User: Which residue stands out at this site on the 3-isopropylmalate dehydratase small subunit? I have an 87-residue minibinder for it.

Target: MKDKIKGRVWKFGDDIDTDIIIPGRYLVLTDENELAKHAMEGLDPEFYSKTKEGDIILAGKNFGCGSSREHAPIALKAAGISAVVAESFARIFYRNAINVGFPLLESEKISSSFDEGEEIELDMDKGVLKNERTGKEYKVKKLPEFMLEILNNGGLIPYLKEKLKEEM

Starting binder: QEEKKEAMKVLEKAIKAFEKALEVYLERSKKIKESGEDSEELEEILDEIAEENWDIMMRALRDVMKVLDLGGDGDDFDEFFDIFDLQ

In silico complex, binder last:
């Protein structure tokens, strides 16, 4: 996993629910590349065609609210989104993102601090989000070390299997 | 040493149960895709996995992390399991 992520801002507000992130009619899709094509379709049907690898979502409160859709973080990750930085996350979405090794970081009012399309750098190790043009830095909540280990293993299950192997 | 082996065995069983539950989900998903049925049942299956299999696995993980002295500072450890609402 990269400690530093560079990309463009995708700016969203509060209460981005799982139907916005991946509409329920696509729950039958199991291939991540097919899911990616429908990421954020509830808000922007052209999201997938516009994203580039490394892009970062900045959002408000309660990102990922709604149903228990593991498909939601899968779709975002496969569409090239490297992380979501939001004021808060729905608990179930956070669980699902950990399962698939998708980074979620908390920061107050982060979405209002940037404009859509600005180039930024997220340093997860230092807990800093930097505007590449201005150099201005904003704090994000650092992830605990074991969370970084989970992400480095590609998700919770690979992490647990590695730990079992190491201790056996 | 015996406590360590017991905790790891419990965790291993929990992981296998979780993986089996996901296999059931995938089989059901395939049948629904082939039939053209509504996907509402899939959300219910995911909710059951989250309520039963996930919680059991996380409790087993917590026990293993205590025995192996993993997780670093106590605050980080508590915060991690608070995310999953383990009481």
């Amino acid at each position: 996993m990269k400690d530093k992520i560079k990309g463009r801002v995708w700016k969203f507000g509060d209460d981005i629910d799982t139907d916005i992130i991946i509409p329920g009619r696509y729950l039958v899709l199991t291939d991540e590349n097919e899911l990616a094509k429908h990421a954020m379709e509830g808000l922007d049907p052209e999201f997938y065609s516009k994203t580039k690898e490394g892009d970062i979502i900045l959002a408000g409160k309660n990102f990922g609210c709604g149903s228990s859709r593991e498909h939601a973080p899968i779709a975002l990750k496969a569409a090239g989104i490297s992380a979501v930085v939001a004021e808060s996350f729905a608990r179930i979405f956070y669980r699902n993102a950990i399962n698939v090794g998708f980074p979620l970081l908390e920061s107050e009012k982060i979405s209002s601090s940037f404009d859509e399309g600005e180039e930024i750098e997220l340093d997860m190790d230092k807990g800093v989000l930097k505007n590449e043009r201005t150099g201005k830095e904003y704090k994000v909540k650092k992830l605990p070390e074991f969370m970084l280990e989970i992400l480095n293993n590609g998700g919770l299950i690979p992490y647990l299997k590695e730990k079992l192997k190491e201790e056996m | 040493q015996e406590e360590k082996k017991e905790a790891m065995k419990v965790l291993e069983k929990a992981i296998k149960a979780f993986e089996k539950a996901l296999e059931v989900y995938l089989e059901r998903s395939k049948k629904i895709k082939e039939s053209g049925e509504d996907s509402e049942e899939l959300e219910e299956i995911l909710d059951e996995i989250a309520e039963e299999n996930w919680d059991i696995m996380m409790r087993a993980l917590r026990d293993v992390m205590k025995v192996l002295d993993l997780g670093g500072d106590g605050d980080d450890f508590d915060e991690f399991f608070d995310i999953f609402d383990l009481q």

Model: The target's F146, an aromatic residue that forms a hydrophobic patch with M147 and I150 under the binder's third helix. The first two binder helices cover the target's I157, L160 and L164 and reach its L27, V28 and polar S67 to R69 loop. The structures are computed, and every effect on binding is a model's judgment of the interface, not a measurement. Each trial modifies the best design so far, the incumbent.

User: What does I15P do in the binder's first helix?

Model: Predicted binding is much weaker. I15 rests against the target's I157 and L160, whereas the proline variant cannot be placed reliably. Proline lacks a backbone amide hydrogen and probably disrupts the helix.

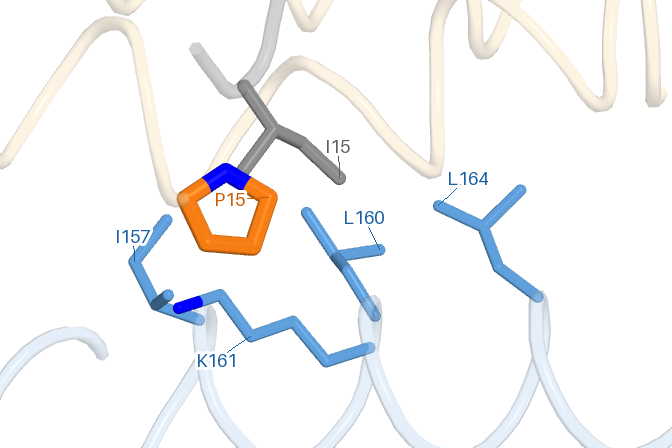
I15P overlaid on the earlier pose near target I157, L160, K161 and L164, with the old side chain gray, the new orange and target residues blue. Throughout, dashed lines are the polar contacts of just the one model drawn; a bond that most other predictions lack is treated as absent in the text.

User: What about E12D, F18Y and S39E?

Model: Predicted binding is stronger, and this becomes the incumbent. In helix 1, Y18 keeps the ring's contact with target I157 and adds hydrogen bonds to E70 and N99. D12 still meets target L164, and E39 in helix 2 settles against target G24. The new hydroxyl is a plausible cause, though no change is isolated.

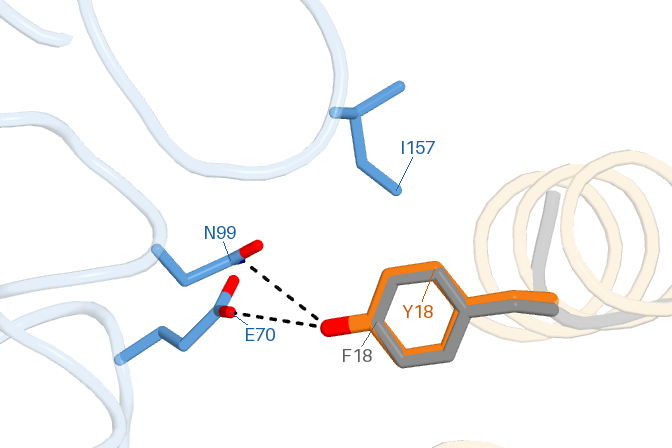
F18Y with target E70, N99 and I157.

User: And K33L, D76W and F84E?

Model: The predicted effect is negative, and the binder shifts. L33 retains target V28, while W76 keeps target F146 but loses P144. In helix 3, E84 gives up the ring's contacts with target R95 and I98. Replacing that nonpolar surface with a charge may contribute.

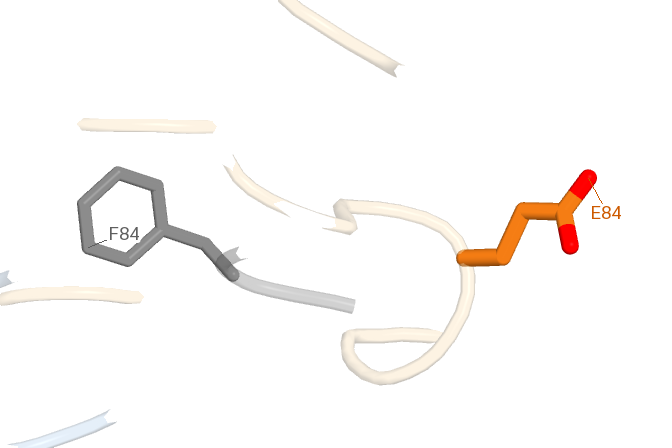
F84E, with the old binder overlaid on the new pose.

User: How do K4N and E43S fare?

Model: Predicted binding is essentially unchanged, so the incumbent stays. N4 loses a salt bridge to target E167, and S43 loses one to target R69 along with a hydrogen bond to S67. New contacts, including a salt bridge from binder D55 to target R95, may compensate.

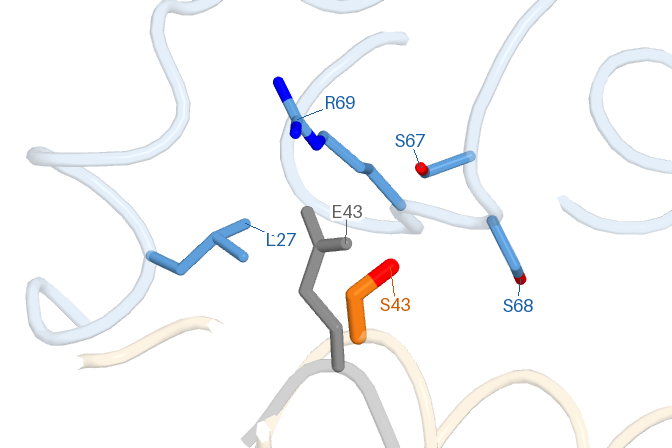
E43S with target L27, S67, S68 and R69.

User: What happens with L26K and V64F?

Model: Predicted binding is improved, and both changes carry forward. V64 in helix 2 has no lasting contact, but the larger phenylalanine reaches target L164 and E167. K26 only grazes target T30, where leucine sits more closely. The ring's reach may explain the gain, but the two changes are not separated.

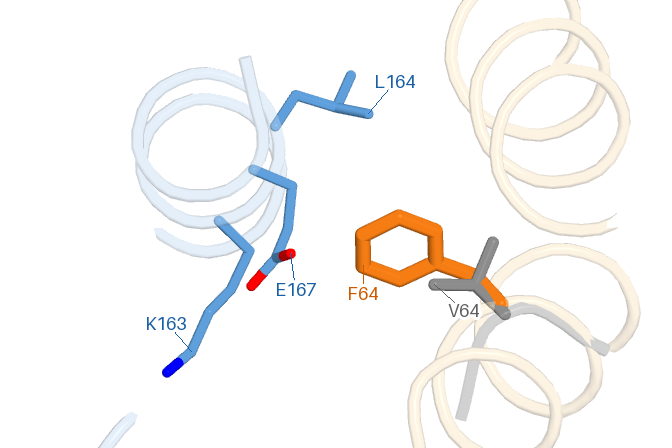
V64F with target K163, L164 and E167.

User: What about I15V?

Model: The predicted effect is positive, making this the incumbent. The side chain's target partners move from I157 and L160 to L160 and L164, and binder D76 gains a hydrogen bond to the backbone of target F146. A smaller hydrophobic residue that, unlike proline, preserves helical hydrogen bonding may let the binder seat better.

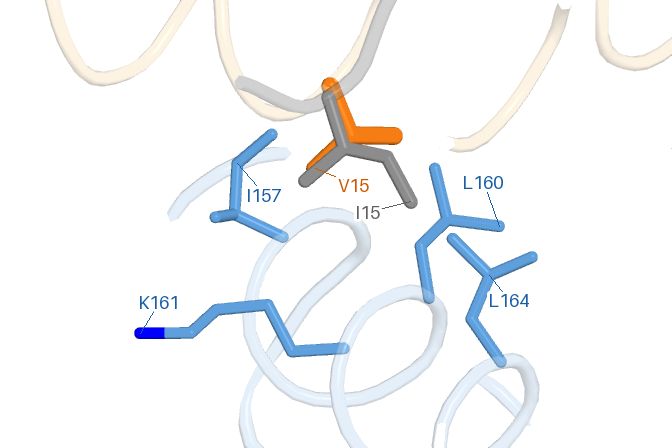
I15V with target I157, L160, K161 and L164.

User: And S29L, I32A and D76N?

Model: Predicted binding is reduced. In helix 1, L29 moves from target V28 to L27, and A32 loses V28. N76 gives up aspartate's hydrogen bonds to the backbone of target E145 and F146. Those residues begin a helix, where exposed amides suit a negative charge, so neutralizing D76 may be part of the cost.

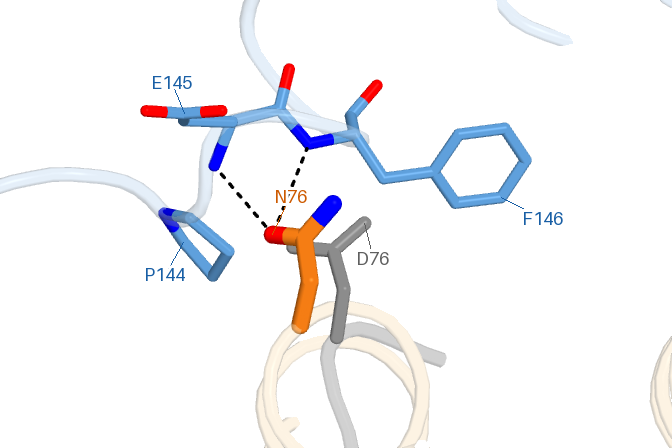
D76N with target P144, E145 and F146.

User: What do E43S, D47A and D73L do?

Model: They make predicted binding much weaker. Helix 2 loses E43's contacts with target L27, S67 and R69, plus D47's hydrogen bond to target S68. Binder loop position 73 has no regular partner either way. Since E43S is tolerated alongside K4N, suspicion falls on D47A or the combined loss of acids, though D73L is not cleared.

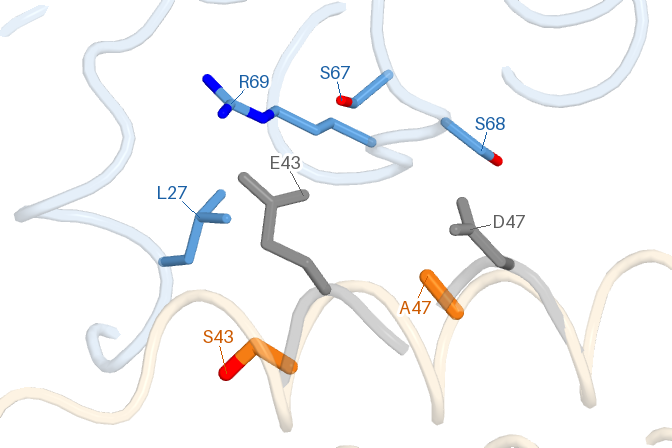
E43S and D47A with target L27, S67, S68 and R69.

User: How about Y25N, D55Q and F80M?

Model: The predicted effect is strongly negative. N25 loses tyrosine's hydrogen bonds to target H71 and the L27 backbone. M80 keeps target F146 and M147 but loses I150, while binder position 55 holds no consistent contact in either form. Removing two interface rings probably matters, but their shares are unknown.

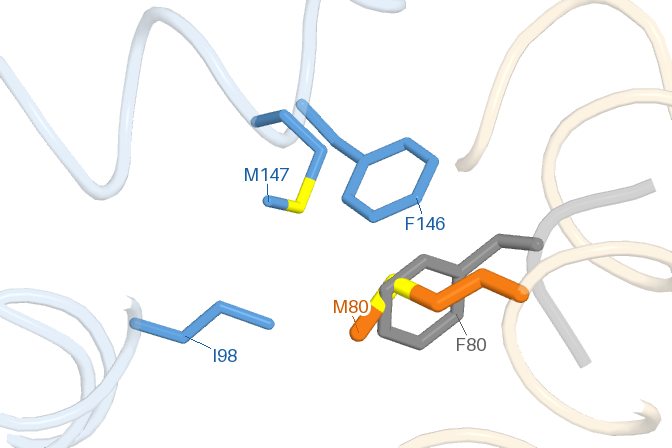
F80M with target I98, F146 and M147, the old binder overlaid on the new pose.

User: And K33E, D55E and I83V?

Model: Predicted binding is greatly reduced. E33 still meets target V28, E55 remains unengaged, and V83 in helix 3 keeps target Y94 but loses P144. Elsewhere, binder V15 and E19 lose close contact with target L164 and K161. These modest differences do not readily explain so large a drop.

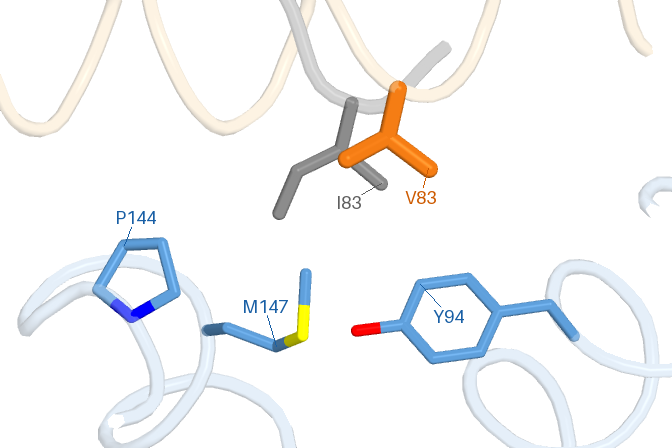
I83V with target Y94, P144 and M147.

User: What comes of L68I and D85L?

Model: Predicted binding is far weaker. Neither original residue engages the target consistently. Afterwards, I68 in helix 2 brushes target K163, and the backbone of L85 in the binder's tail bonds to target R91. Binder V15 loses target L164 and binder E43 loses its bond to target S67, so the harm may be indirect.

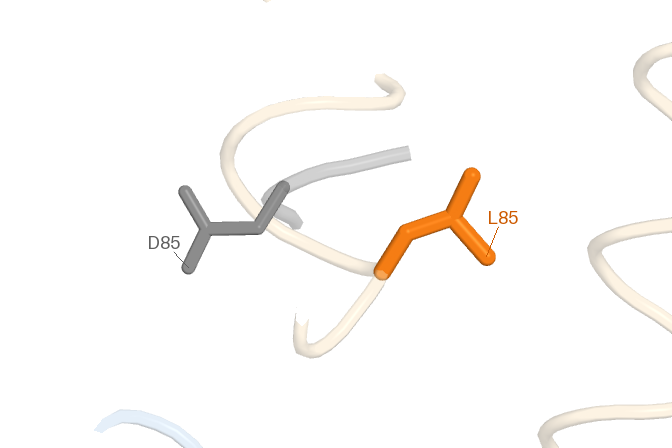
D85L, with the old binder overlaid on the new pose.

User: What about K30I and D76E?

Model: The predicted effect is negative and large. Binder position 30 stays off the interface. E76 keeps the backbone bond to target E145, loses the one to F146, and brings its charge close to E145's own. The longer acid probably fits this helix end poorly, although K30I could contribute.

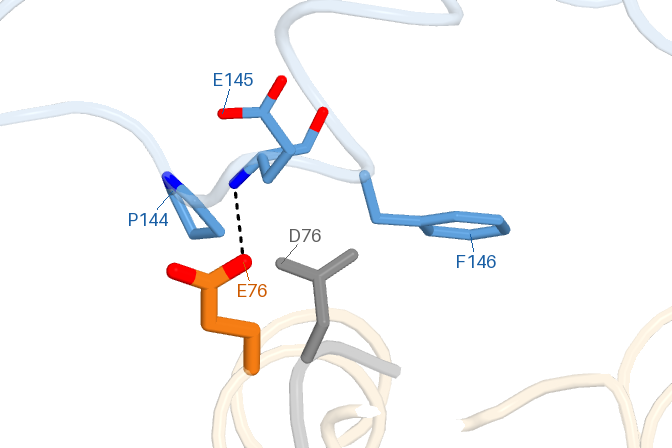
D76E with target P144, E145 and F146.

User: And D85L alone?

Model: Predicted binding is weaker, though less drastically than with L68I alongside. Neither aspartate nor leucine holds a target contact here, so direct interactions do not explain it. An acid may simply suit this tail better than a hydrophobic side chain.

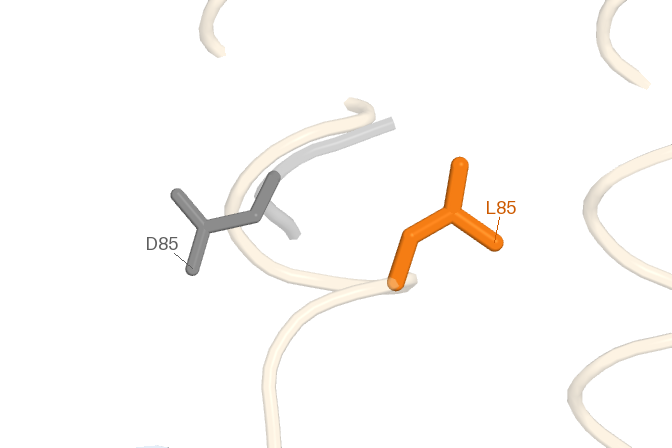
D85L alone, with the old binder overlaid on the new pose.

User: How do L46A, M65S and F77M fare?

Model: Predicted binding is about the same, and the incumbent stays. In helix 2, A46 keeps target S68 but loses L27, R69 and H71. S65 lets go of target F146, which M77 in helix 3 still touches. Binder Y25 also loses its hydrogen bonds, suggesting they are not indispensable. Binder L61 now reaches F146 and may offset some losses.

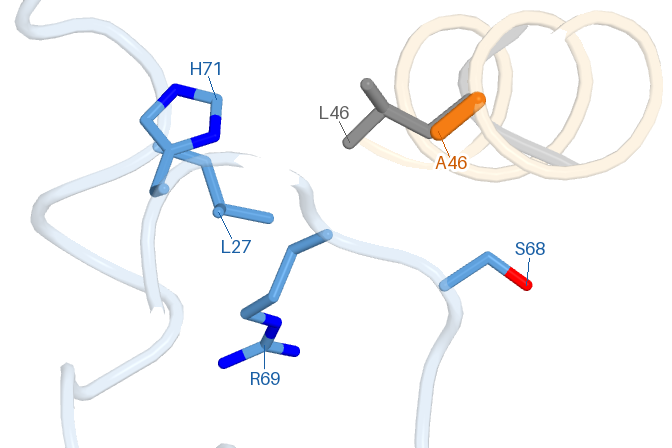
L46A with target L27, S68, R69 and H71.

User: What about S29N, E43Y and L46F?

Model: Predicted binding is sharply reduced, and the binder changes position. N29 loses target V28. Y43 trades target S67 and R69 for H71 and a bond to the L27 backbone, while F46 loses all of leucine's contacts. Smaller residues at binder positions 43 and 46 are tolerated in some trials, so crowding is a reasonable inference.

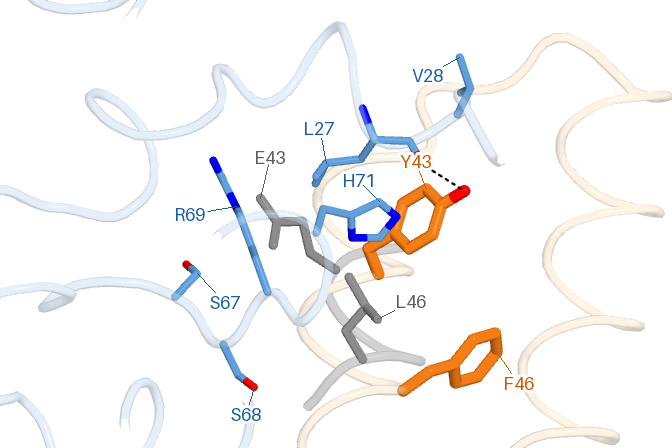
E43Y and L46F with target L27, V28, S67, S68, R69 and H71.

User: And M65F with D85L?

Model: The predicted effect is strongly negative. F65 meets target Y159 instead of methionine's partner F146, and L85 remains without a partner. D85L is unfavorable alone, and the larger drop suggests that the redirected ring adds a cost.

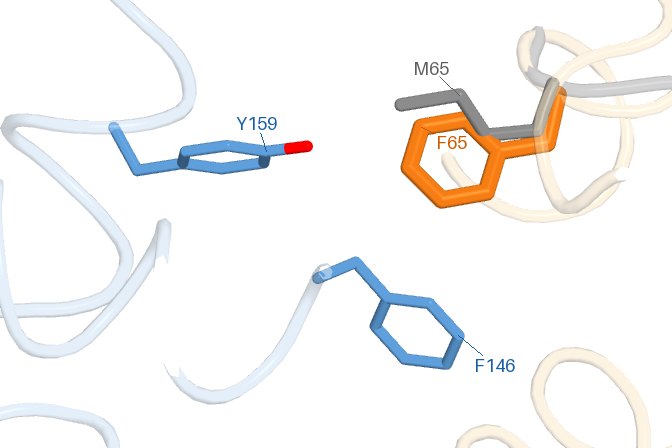
M65F with target F146 and Y159.

User: What does L68I do alone?

Model: Predicted binding is effectively unchanged, so the change is not kept. Neither isomer makes a lasting target contact. The large loss when it accompanies D85L therefore seems to depend on D85L or on the pairing.

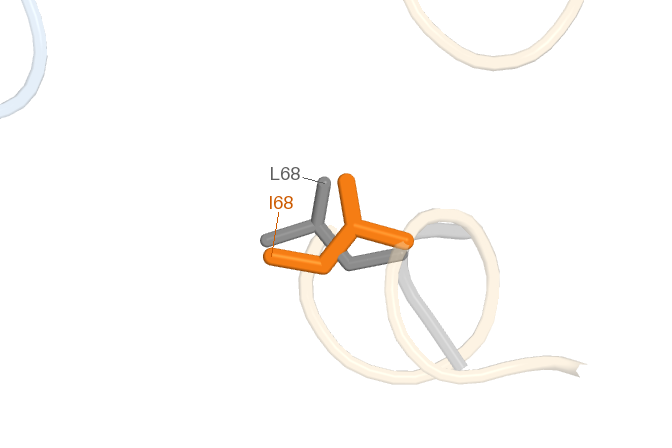
L68I in close-up, with no target residue near enough to draw.

User: Which design is best overall?

Model: The incumbent carrying E12D, I15V, F18Y, L26K, S39E and V64F, whose predicted binding is much stronger than the starting binder's, with a confidently modelled interface.

Final binder: QEEKKEAMKVLDKAVKAYEKALEVYKERSKKIKESGEDEEELEEILDEIAEENWDIMMRALRDFMKVLDLGGDGDDFDEFFDIFDLQ

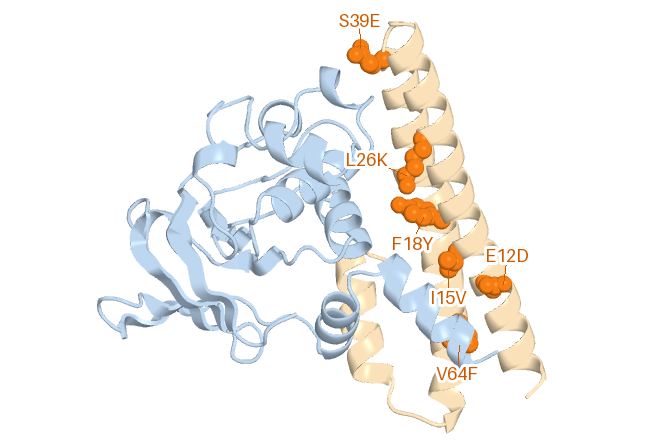
The final complex, with the target pale blue, the binder pale orange and side chains that differ from the start as orange spheres.

User: What does this target want from a binder?

Model: The predictions favor hydrophobic cover for target I157, L160 and L164, supplied by binder L11, V15, M57 and L61. Valine at 15 is the only individually isolated gain. Tyrosine at binder position 18, bonding to target N99, and phenylalanine at 64 both belong to favorable groups of changes, although F64's contacts do not persist in the final model.

Around target F146 and M147, they favor aromatic binder residues at 80 and 84, with methionine at 65, isoleucine at 83 and a short acid, D76, against the start of the target helix. Near target L27, H71 and the S67 to R69 loop, they favor keeping binder Y25 and the hydrogen-bonding D47, while positions 43 and 46 can tolerate smaller side chains. Most of these preferences are inferred from combined changes.

The predictions argue against proline at binder position 15 and leucine at 85 and, less directly, against rings at 43, 46 and 65, a charge at 84, replacing D76, or removing the acids at 43 and 47 together.